Side-chain changes in a nanobody against a bacterial molybdenum carrier

The surface that this nanobody covered on its target, a bacterial molybdenum carrier protein, consisted mostly of loops, with a short piece of helix and a little strand alongside. All structures and binding outcomes described here were predicted by computation, and none came from an experiment.

Target sequence: MMTKKKRSSSLTIISGGQTGVDRGALDAALELDFPCGGWCPSGRIDEDGIIPAHYPLKELPQGGYKARTIQNLNDADGTLVVYFGDLEGGTELTVFHCMKQQRPYRLINGWEIAPERAVELALDFVQRHRLQSLNVAGPRASRRPEAEAYAYTVVRGLLERLI

Starting nanobody: QGQLVESGGGLVQPGGSLRLSCADAGDISNIVKMAWYRQAPGKERELVAVIYSDGKIKYADFVKGRFTISRDNAKSTLYLQMNSLKPEDTAMYYCARGYLNGDLYSLNQWGQGTRVTVSA

This is the structural model for those sequences.
Amino acid sequence: MMTKKKRSSSLTIISGGQTGVDRGALDAALELDFPCGGWCPSGRIDEDGIIPAHYPLKELPQGGYKARTIQNLNDADGTLVVYFGDLEGGTELTVFHCMKQQRPYRLINGWEIAPERAVELALDFVQRHRLQSLNVAGPRASRRPEAEAYAYTVVRGLLERLI
Amino acid sequence: QGQLVESGGGLVQPGGSLRLSCADAGDISNIVKMAWYRQAPGKERELVAVIYSDGKIKYADFVKGRFTISRDNAKSTLYLQMNSLKPEDTAMYYCARGYLNGDLYSLNQWGQGTRVTVSA
Repeated sequence: MMTKKKRSSSLTIISGGQTGVDRGALDAALELDFPCGGWCPSGRIDEDGIIPAHYPLKELPQGGYKARTIQNLNDADGTLVVYFGDLEGGTELTVFHCMKQQRPYRLINGWEIAPERAVELALDFVQRHRLQSLNVAGPRASRRPEAEAYAYTVVRGLLERLI
Repeated sequence: QGQLVESGGGLVQPGGSLRLSCADAGDISNIVKMAWYRQAPGKERELVAVIYSDGKIKYADFVKGRFTISRDNAKSTLYLQMNSLKPEDTAMYYCARGYLNGDLYSLNQWGQGTRVTVSA
């Protein structure tokens, strides 16, 4: 059977470029050549200093982590929220704003849900809402060391289903 | 937008070496990455190696130190040095580049590919 090389999907991955979940999502998209980007804070900062230059992020003219989190959820058709146990920090802020603004979101508790099932939940979310862009939010690496690998696996698995 | 032209493929015995080249005649502004992919008959395309604009390099797990990606900026050429080749490496090898299209990353162009055959 002849297989076409070109991708038919139009899903764009958006994140803020922080360590942890943000970084896992961007790495998955870049490796599979899905469109990706997002806003990062003024100064291109993350918790370790400066976000590596190869991440395709747009720097806010001014504003920090909170401002770019809000801008990213507003720029996307829906938000996938990866968390571990309790919602806290910027992840909690993301959920709060999605709820207030009645934007689609899906919560994935990485301590309760295996990556394979999380992929199915994310795919259902993307398909049910016909998303063309997906903001991915969750904790930074210093808060949850396992977050980056989990988000990478889930987002990579999601994108592989859309090829 | 430029052209990507692969060369250097061919037939080799297991354990042999090949050096793939990819000439990139296009405008290099806003490049995010350059990469080698491969596709064996009946299988999905898979990443082999990538070099990002900031010099970060990643290899697929199956490479296990056998391949080396590099770029000669003066010649605008991407290379893949392939050593210790195995029959499993038989595939069409493609180079690709991705860069910012406006504010978003996208993959813009694939080469036509060069065939590598490792025959026991």

Residues are numbered sequentially along each chain, without an antibody numbering scheme. In the starting model, the binder's CDR1 loop reached target Leu30 and Asp33, CDR2 lay around target His54 and the helix, and CDR3 touched residues including target Thr12, Cys36 and Pro56. A script chose each change and applied it to the best design so far, called the incumbent.

The first variant, Tyr52Phe, removed the hydroxyl from a CDR2 tyrosine that rested against target Leu30 and His54. With this change, predicted affinity for the target decreased. The binder could not be placed reliably, so there were no trustworthy contacts to explain the loss, and the starting design remained the incumbent.

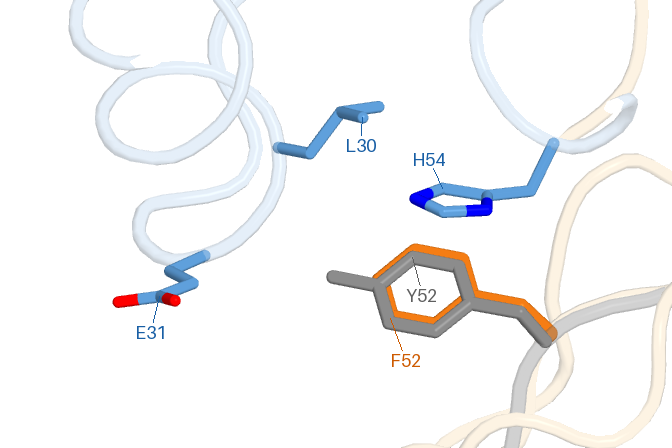
Tyr52Phe is shown near target Leu30, Glu31 and His54, with the old side chain in gray, the new one in orange and target residues in blue. Here and below, any dashes link polar atoms that lie close in one sampled model; some don't hold up in repeat predictions, and the text doesn't count them.

Leu104Tyr altered a CDR3 leucine whose only packing partner was target Thr12. Put simply, it made the modelled binder stick far more tightly. The tyrosine kept Thr12 and also reached target Ile14, Cys36 and Gly37, probably because its longer, flat side chain covered surface that leucine had left open. This variant became the incumbent.

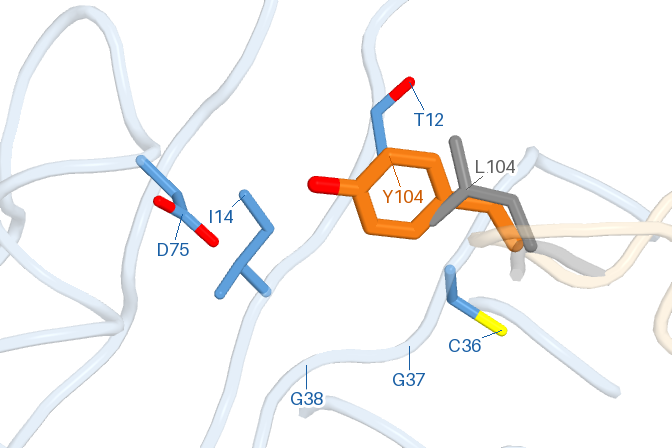
Leu104Tyr is shown with target Thr12, Ile14, Cys36, Gly37, Gly38 and Asp75.

Leu100Lys put a positive charge where a CDR3 leucine had leaned on target Pro56. The computed result was a large loss of binding relative to the incumbent, and no dependable arrangement of the complex emerged. Lysine may have been a poor partner for the nonpolar proline ring, particularly with the target's own positive Lys58 nearby.

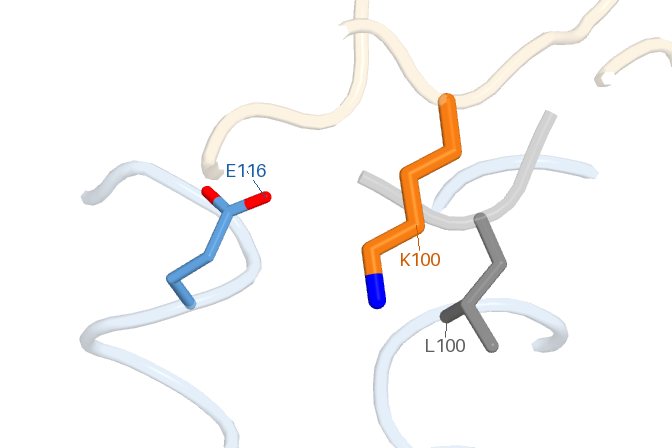
Leu100Lys is shown near target Glu116, with the old binder laid onto the new pose.

Leu100Phe replaced that same leucine, still against target Pro56, with an aromatic residue. Predicted affinity increased. The ring lay along target Pro56, Leu57 and Lys58, although binder Asp103 stopped packing against that lysine and binder Tyr104 lost target Gly37. Broader coverage of the loop apparently outweighed those losses, and Phe100 was carried forward with Tyr104.

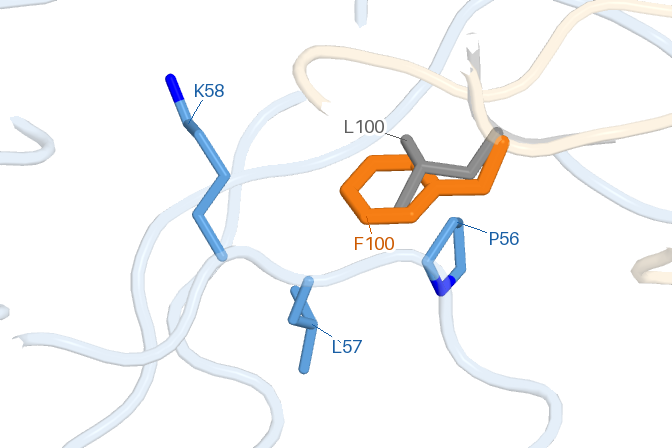
Leu100Phe is shown with target Pro56, Leu57 and Lys58.

Tyr52Phe was then tried on this new incumbent, in which the tyrosine packed only against target His54. The change made the binder hold less tightly in the prediction. Phenylalanine kept the contact, and binder Val32 also came up against His54, so the contacts did not explain the decline. The hydroxyl may have suited these polar surroundings, though no hydrogen bond from it to the target was seen.

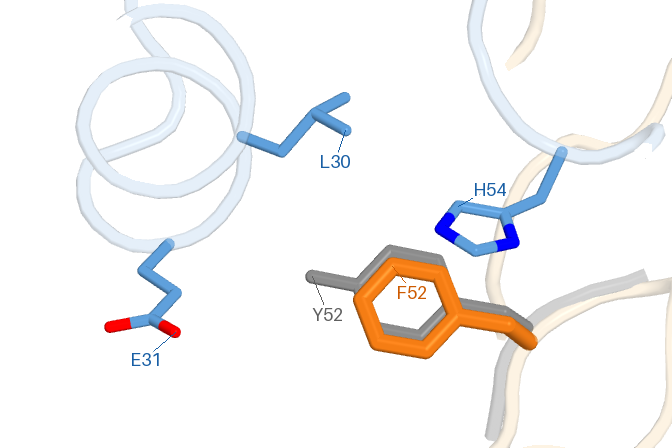
Tyr52Phe is shown beside target Leu30, Glu31 and His54.

Lys33Tyr changed a CDR1 lysine that formed a salt bridge with target Asp33 and a hydrogen bond to the backbone of target Leu30. Modelled binding fell far below that of the incumbent, and the binder's position became uncertain. A lysine's charged tip can serve a carboxylate and a backbone carbonyl at once, a double role that neutral, rigid tyrosine presumably could not fill.

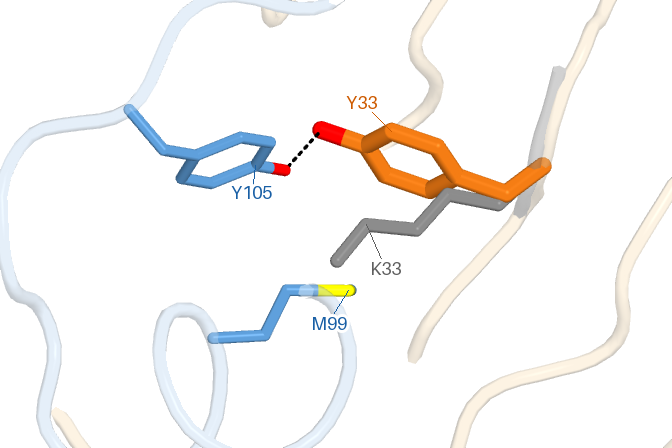
Lys33Tyr is shown near the target's Met99 and Tyr105, with the old binder superimposed on the new pose.

Tyr52Arg exchanged the ring lying against target His54 for a long, positively charged side chain. Expected affinity dropped sharply. Arginine both touched His54 and hydrogen-bonded to it, but binder Asp54 lost its packing and side-chain hydrogen bond there, and binder Tyr105 lost its packing against target Asp33. The new bond seemed to have come at the expense of established interactions, which is why a change has to be read across the whole interface.

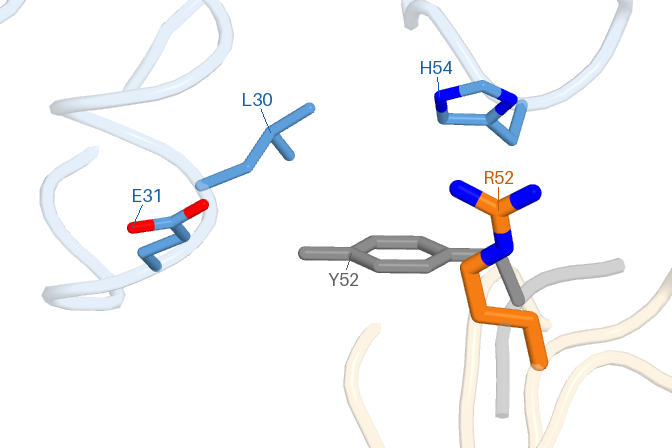
Tyr52Arg is shown with target Leu30, Glu31 and His54.

Lys56Tyr concerned a CDR2 lysine that only grazed target His54. It left the modelled binder sticking less tightly. The tyrosine made fuller contact with His54, while binder Phe100 lost contact with target Lys58. Accommodating the ring may have shifted the binder unfavorably, although the contacts alone did not settle this.

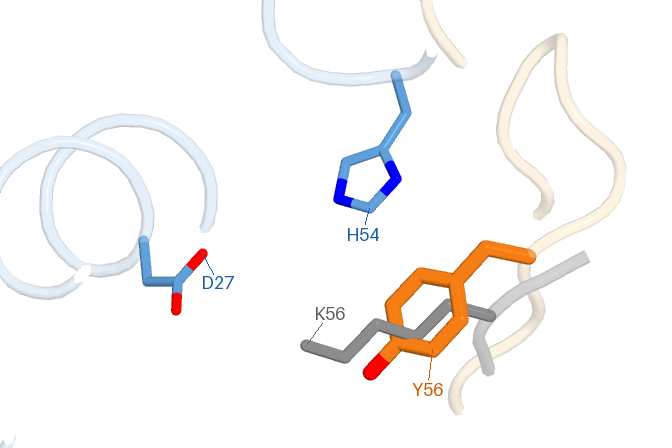
Lys56Tyr is shown with target Asp27 and His54.

Tyr52His put a smaller, more polar ring in place of the tyrosine against target His54. The predicted result was a large loss of binding, with no reliable placement on the target. Since phenylalanine and arginine had also fared worse, the position appeared to favor tyrosine's particular combination of a six-membered ring and a polar tip.

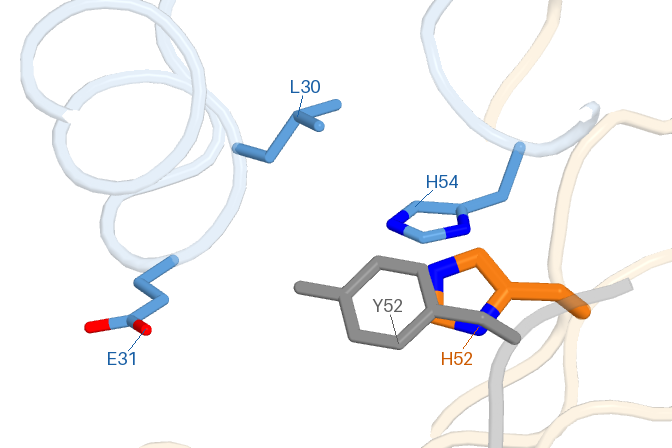
Tyr52His is shown with target Leu30, Glu31 and His54.

Tyr105Met altered a CDR3 tyrosine nestled among target Leu30, Asp33, Cys36 and Pro56. Its hydroxyl hydrogen-bonded to Asp33, and its backbone to the backbone of Cys36. With methionine there, computed affinity decreased greatly, and the model offered no convincing complex. A flexible chain probably could not replace a broad ring that met several parts of the target at once.

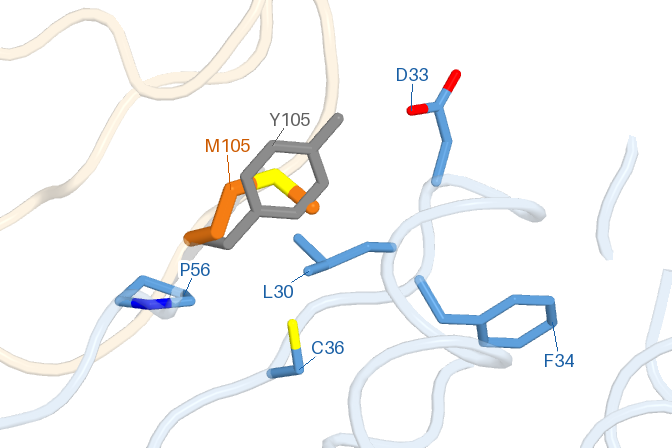
Tyr105Met is shown with target Leu30, Asp33, Phe34, Cys36 and Pro56.

Phe100Trp enlarged the ring lying along target Pro56, Leu57 and Lys58. In short, the binder was predicted to stick much less tightly. Tryptophan kept Leu57 and Lys58 but lost Pro56, while binder Tyr104 regained target Gly37. The double ring may have been too bulky to settle against the proline, which both leucine and phenylalanine had touched.

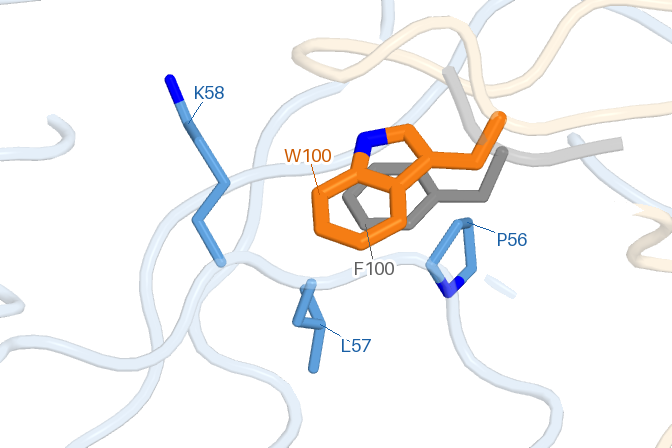
Phe100Trp is shown with target Pro56, Leu57 and Lys58.

Tyr105Trp introduced a larger aromatic where tyrosine met target Leu30, Asp33, Cys36 and Pro56. Modelled binding showed a large loss against the incumbent. The binder could not be positioned with confidence, but a plausible reading was that this site had too little room for a second ring.

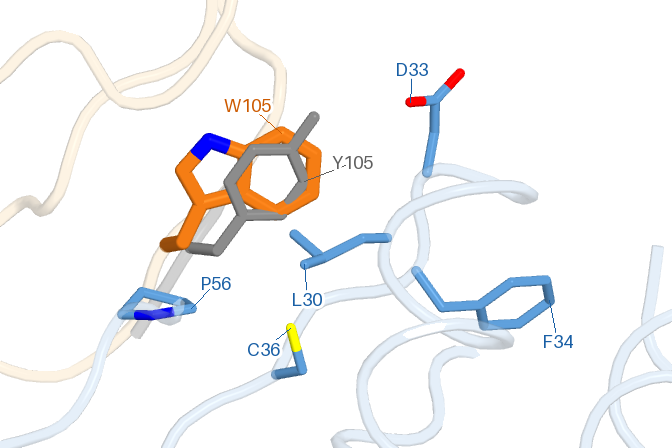
Tyr105Trp is shown with target Leu30, Asp33, Phe34, Cys36 and Pro56.

Val32Ser placed a small polar residue where a CDR1 valine lightly brushed target Leu30, His54 and Pro56. Predicted affinity fell steeply, and no well-defined complex remained. Such faint contacts did not account for so large an effect. Valine may have supported the shape of the binding loops, or helped exclude water between neighboring side chains.

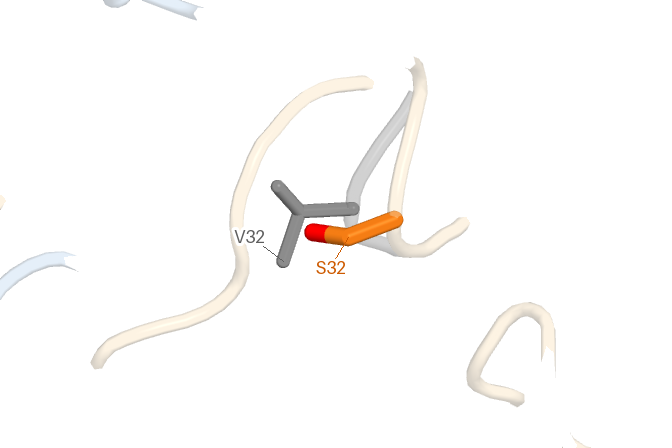
Val32Ser is shown with the old binder laid onto the new pose and no target residue close enough to be drawn.

Lys56Leu replaced the CDR2 lysine that skimmed target His54 with an uncharged, branched residue. This made the binder stick more tightly in the model. Leucine also hardly met His54, so no new contact explained the gain. Tyrosine had removed the charge too, without benefit, which suggested that leucine's smaller size or its shape mattered. Leu56 joined Phe100 and Tyr104 in the incumbent.

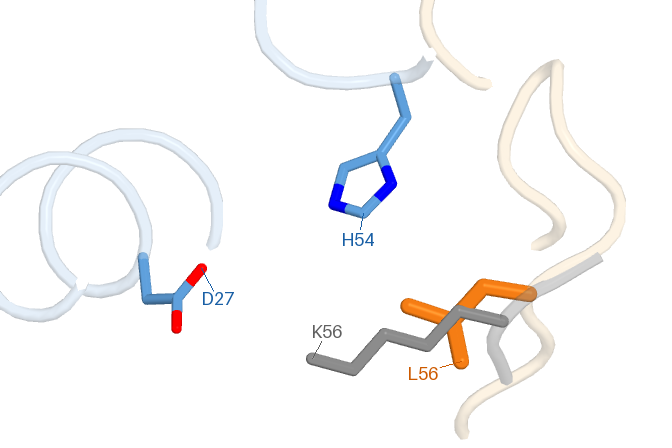
Lys56Leu is shown with target Asp27 and His54.

Phe100Arg changed the ring that, in this incumbent, rested on target Pro56 and Leu57. The computed result was a loss of binding. Arginine kept Pro56 and traded packing against Leu57 for a hydrogen bond to its backbone, and binder Tyr104 regained target Gly37. A polar bond that competes with water probably did not repay the loss of nonpolar coverage.

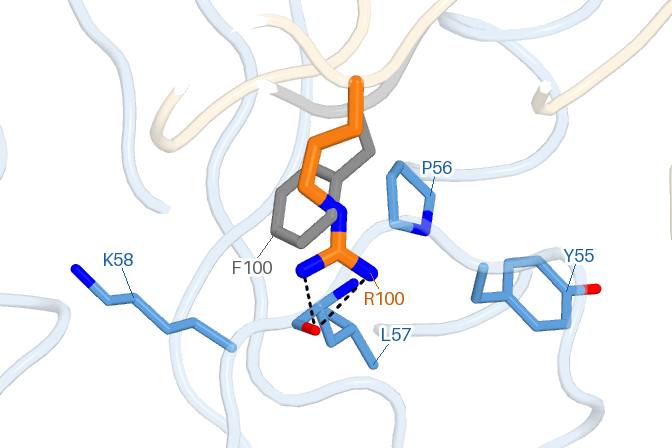
Phe100Arg is shown with target Tyr55, Pro56, Leu57 and Lys58.

Tyr105Ile substituted a branched aliphatic residue for the ring among target Leu30, Asp33, Cys36 and Pro56. Expected affinity decreased by a wide margin, and the binder's placement was unreliable. As with methionine, hydrophobic character seemed insufficient without the reach and flat face of the ring.

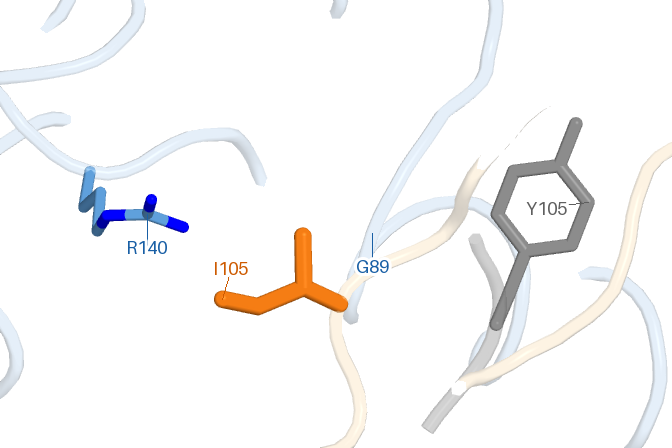
Tyr105Ile is shown near target Gly89 and Arg140, with the old binder overlaid on the new pose.

Tyr105Phe kept that ring and removed only the hydroxyl bonded to target Asp33. Put simply, the binder was predicted to stick about as tightly as before. Phenylalanine lost that hydrogen bond but preserved the packing and the backbone bond to target Cys36. Together with the methionine, tryptophan and isoleucine variants, this implied that the fit of the ring mattered more than the hydroxyl. The incumbent kept Tyr105.

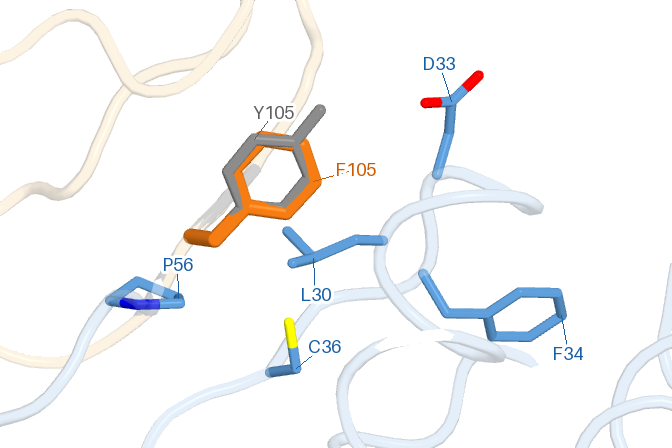
Tyr105Phe is shown with target Leu30, Asp33, Phe34, Cys36 and Pro56.

The best design overall was Lys56Leu/Leu100Phe/Leu104Tyr. Its predicted binding was far better than that of the starting nanobody, and its interface was modelled with moderate confidence.

Final sequence: QGQLVESGGGLVQPGGSLRLSCADAGDISNIVKMAWYRQAPGKERELVAVIYSDGLIKYADFVKGRFTISRDNAKSTLYLQMNSLKPEDTAMYYCARGYFNGDYYSLNQWGQGTRVTVSA

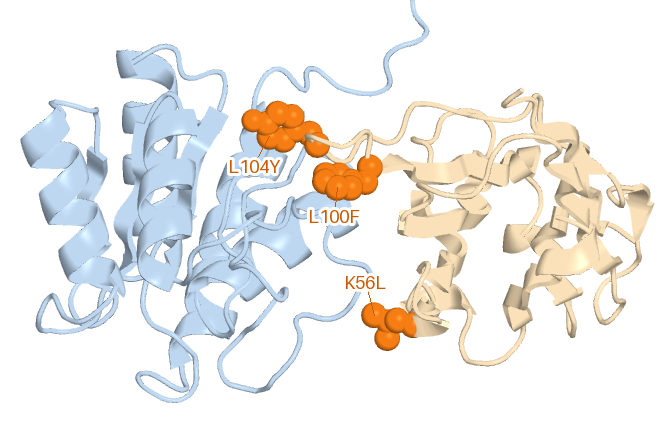
The whole final complex is shown with the target in pale blue, the binder in pale orange and the side chains that differ from the start as orange spheres.

For this target, the predictions favored single aromatic rings in CDR3: phenylalanine at 100 over target Pro56 and Leu57, tyrosine at 104 across target Thr12, Ile14 and Cys36, and tyrosine or phenylalanine at 105 among target Leu30, Asp33, Cys36 and Pro56. Elsewhere in the binder, they favored Lys33 paired with target Asp33, Tyr52 against target His54, and nonpolar Val32 and Leu56 despite their scant contact. Binder Tyr37 and Leu107 also met target Asp33, binder Asp54 bonded to target Ala53 and His54, and binder Lys58 and Asp103 formed salt bridges with target Glu31 and Lys58 respectively, though none of these positions was varied.

The predictions disfavored tryptophan at binder positions 100 and 105, positive charge at 100, ringless side chains at 105, serine at 32, tyrosine at 33 or 56, and every replacement tried at 52. On the whole, they favored well-sized rings that extended the packing while leaving the binder's hold around target Asp33 and His54 in place.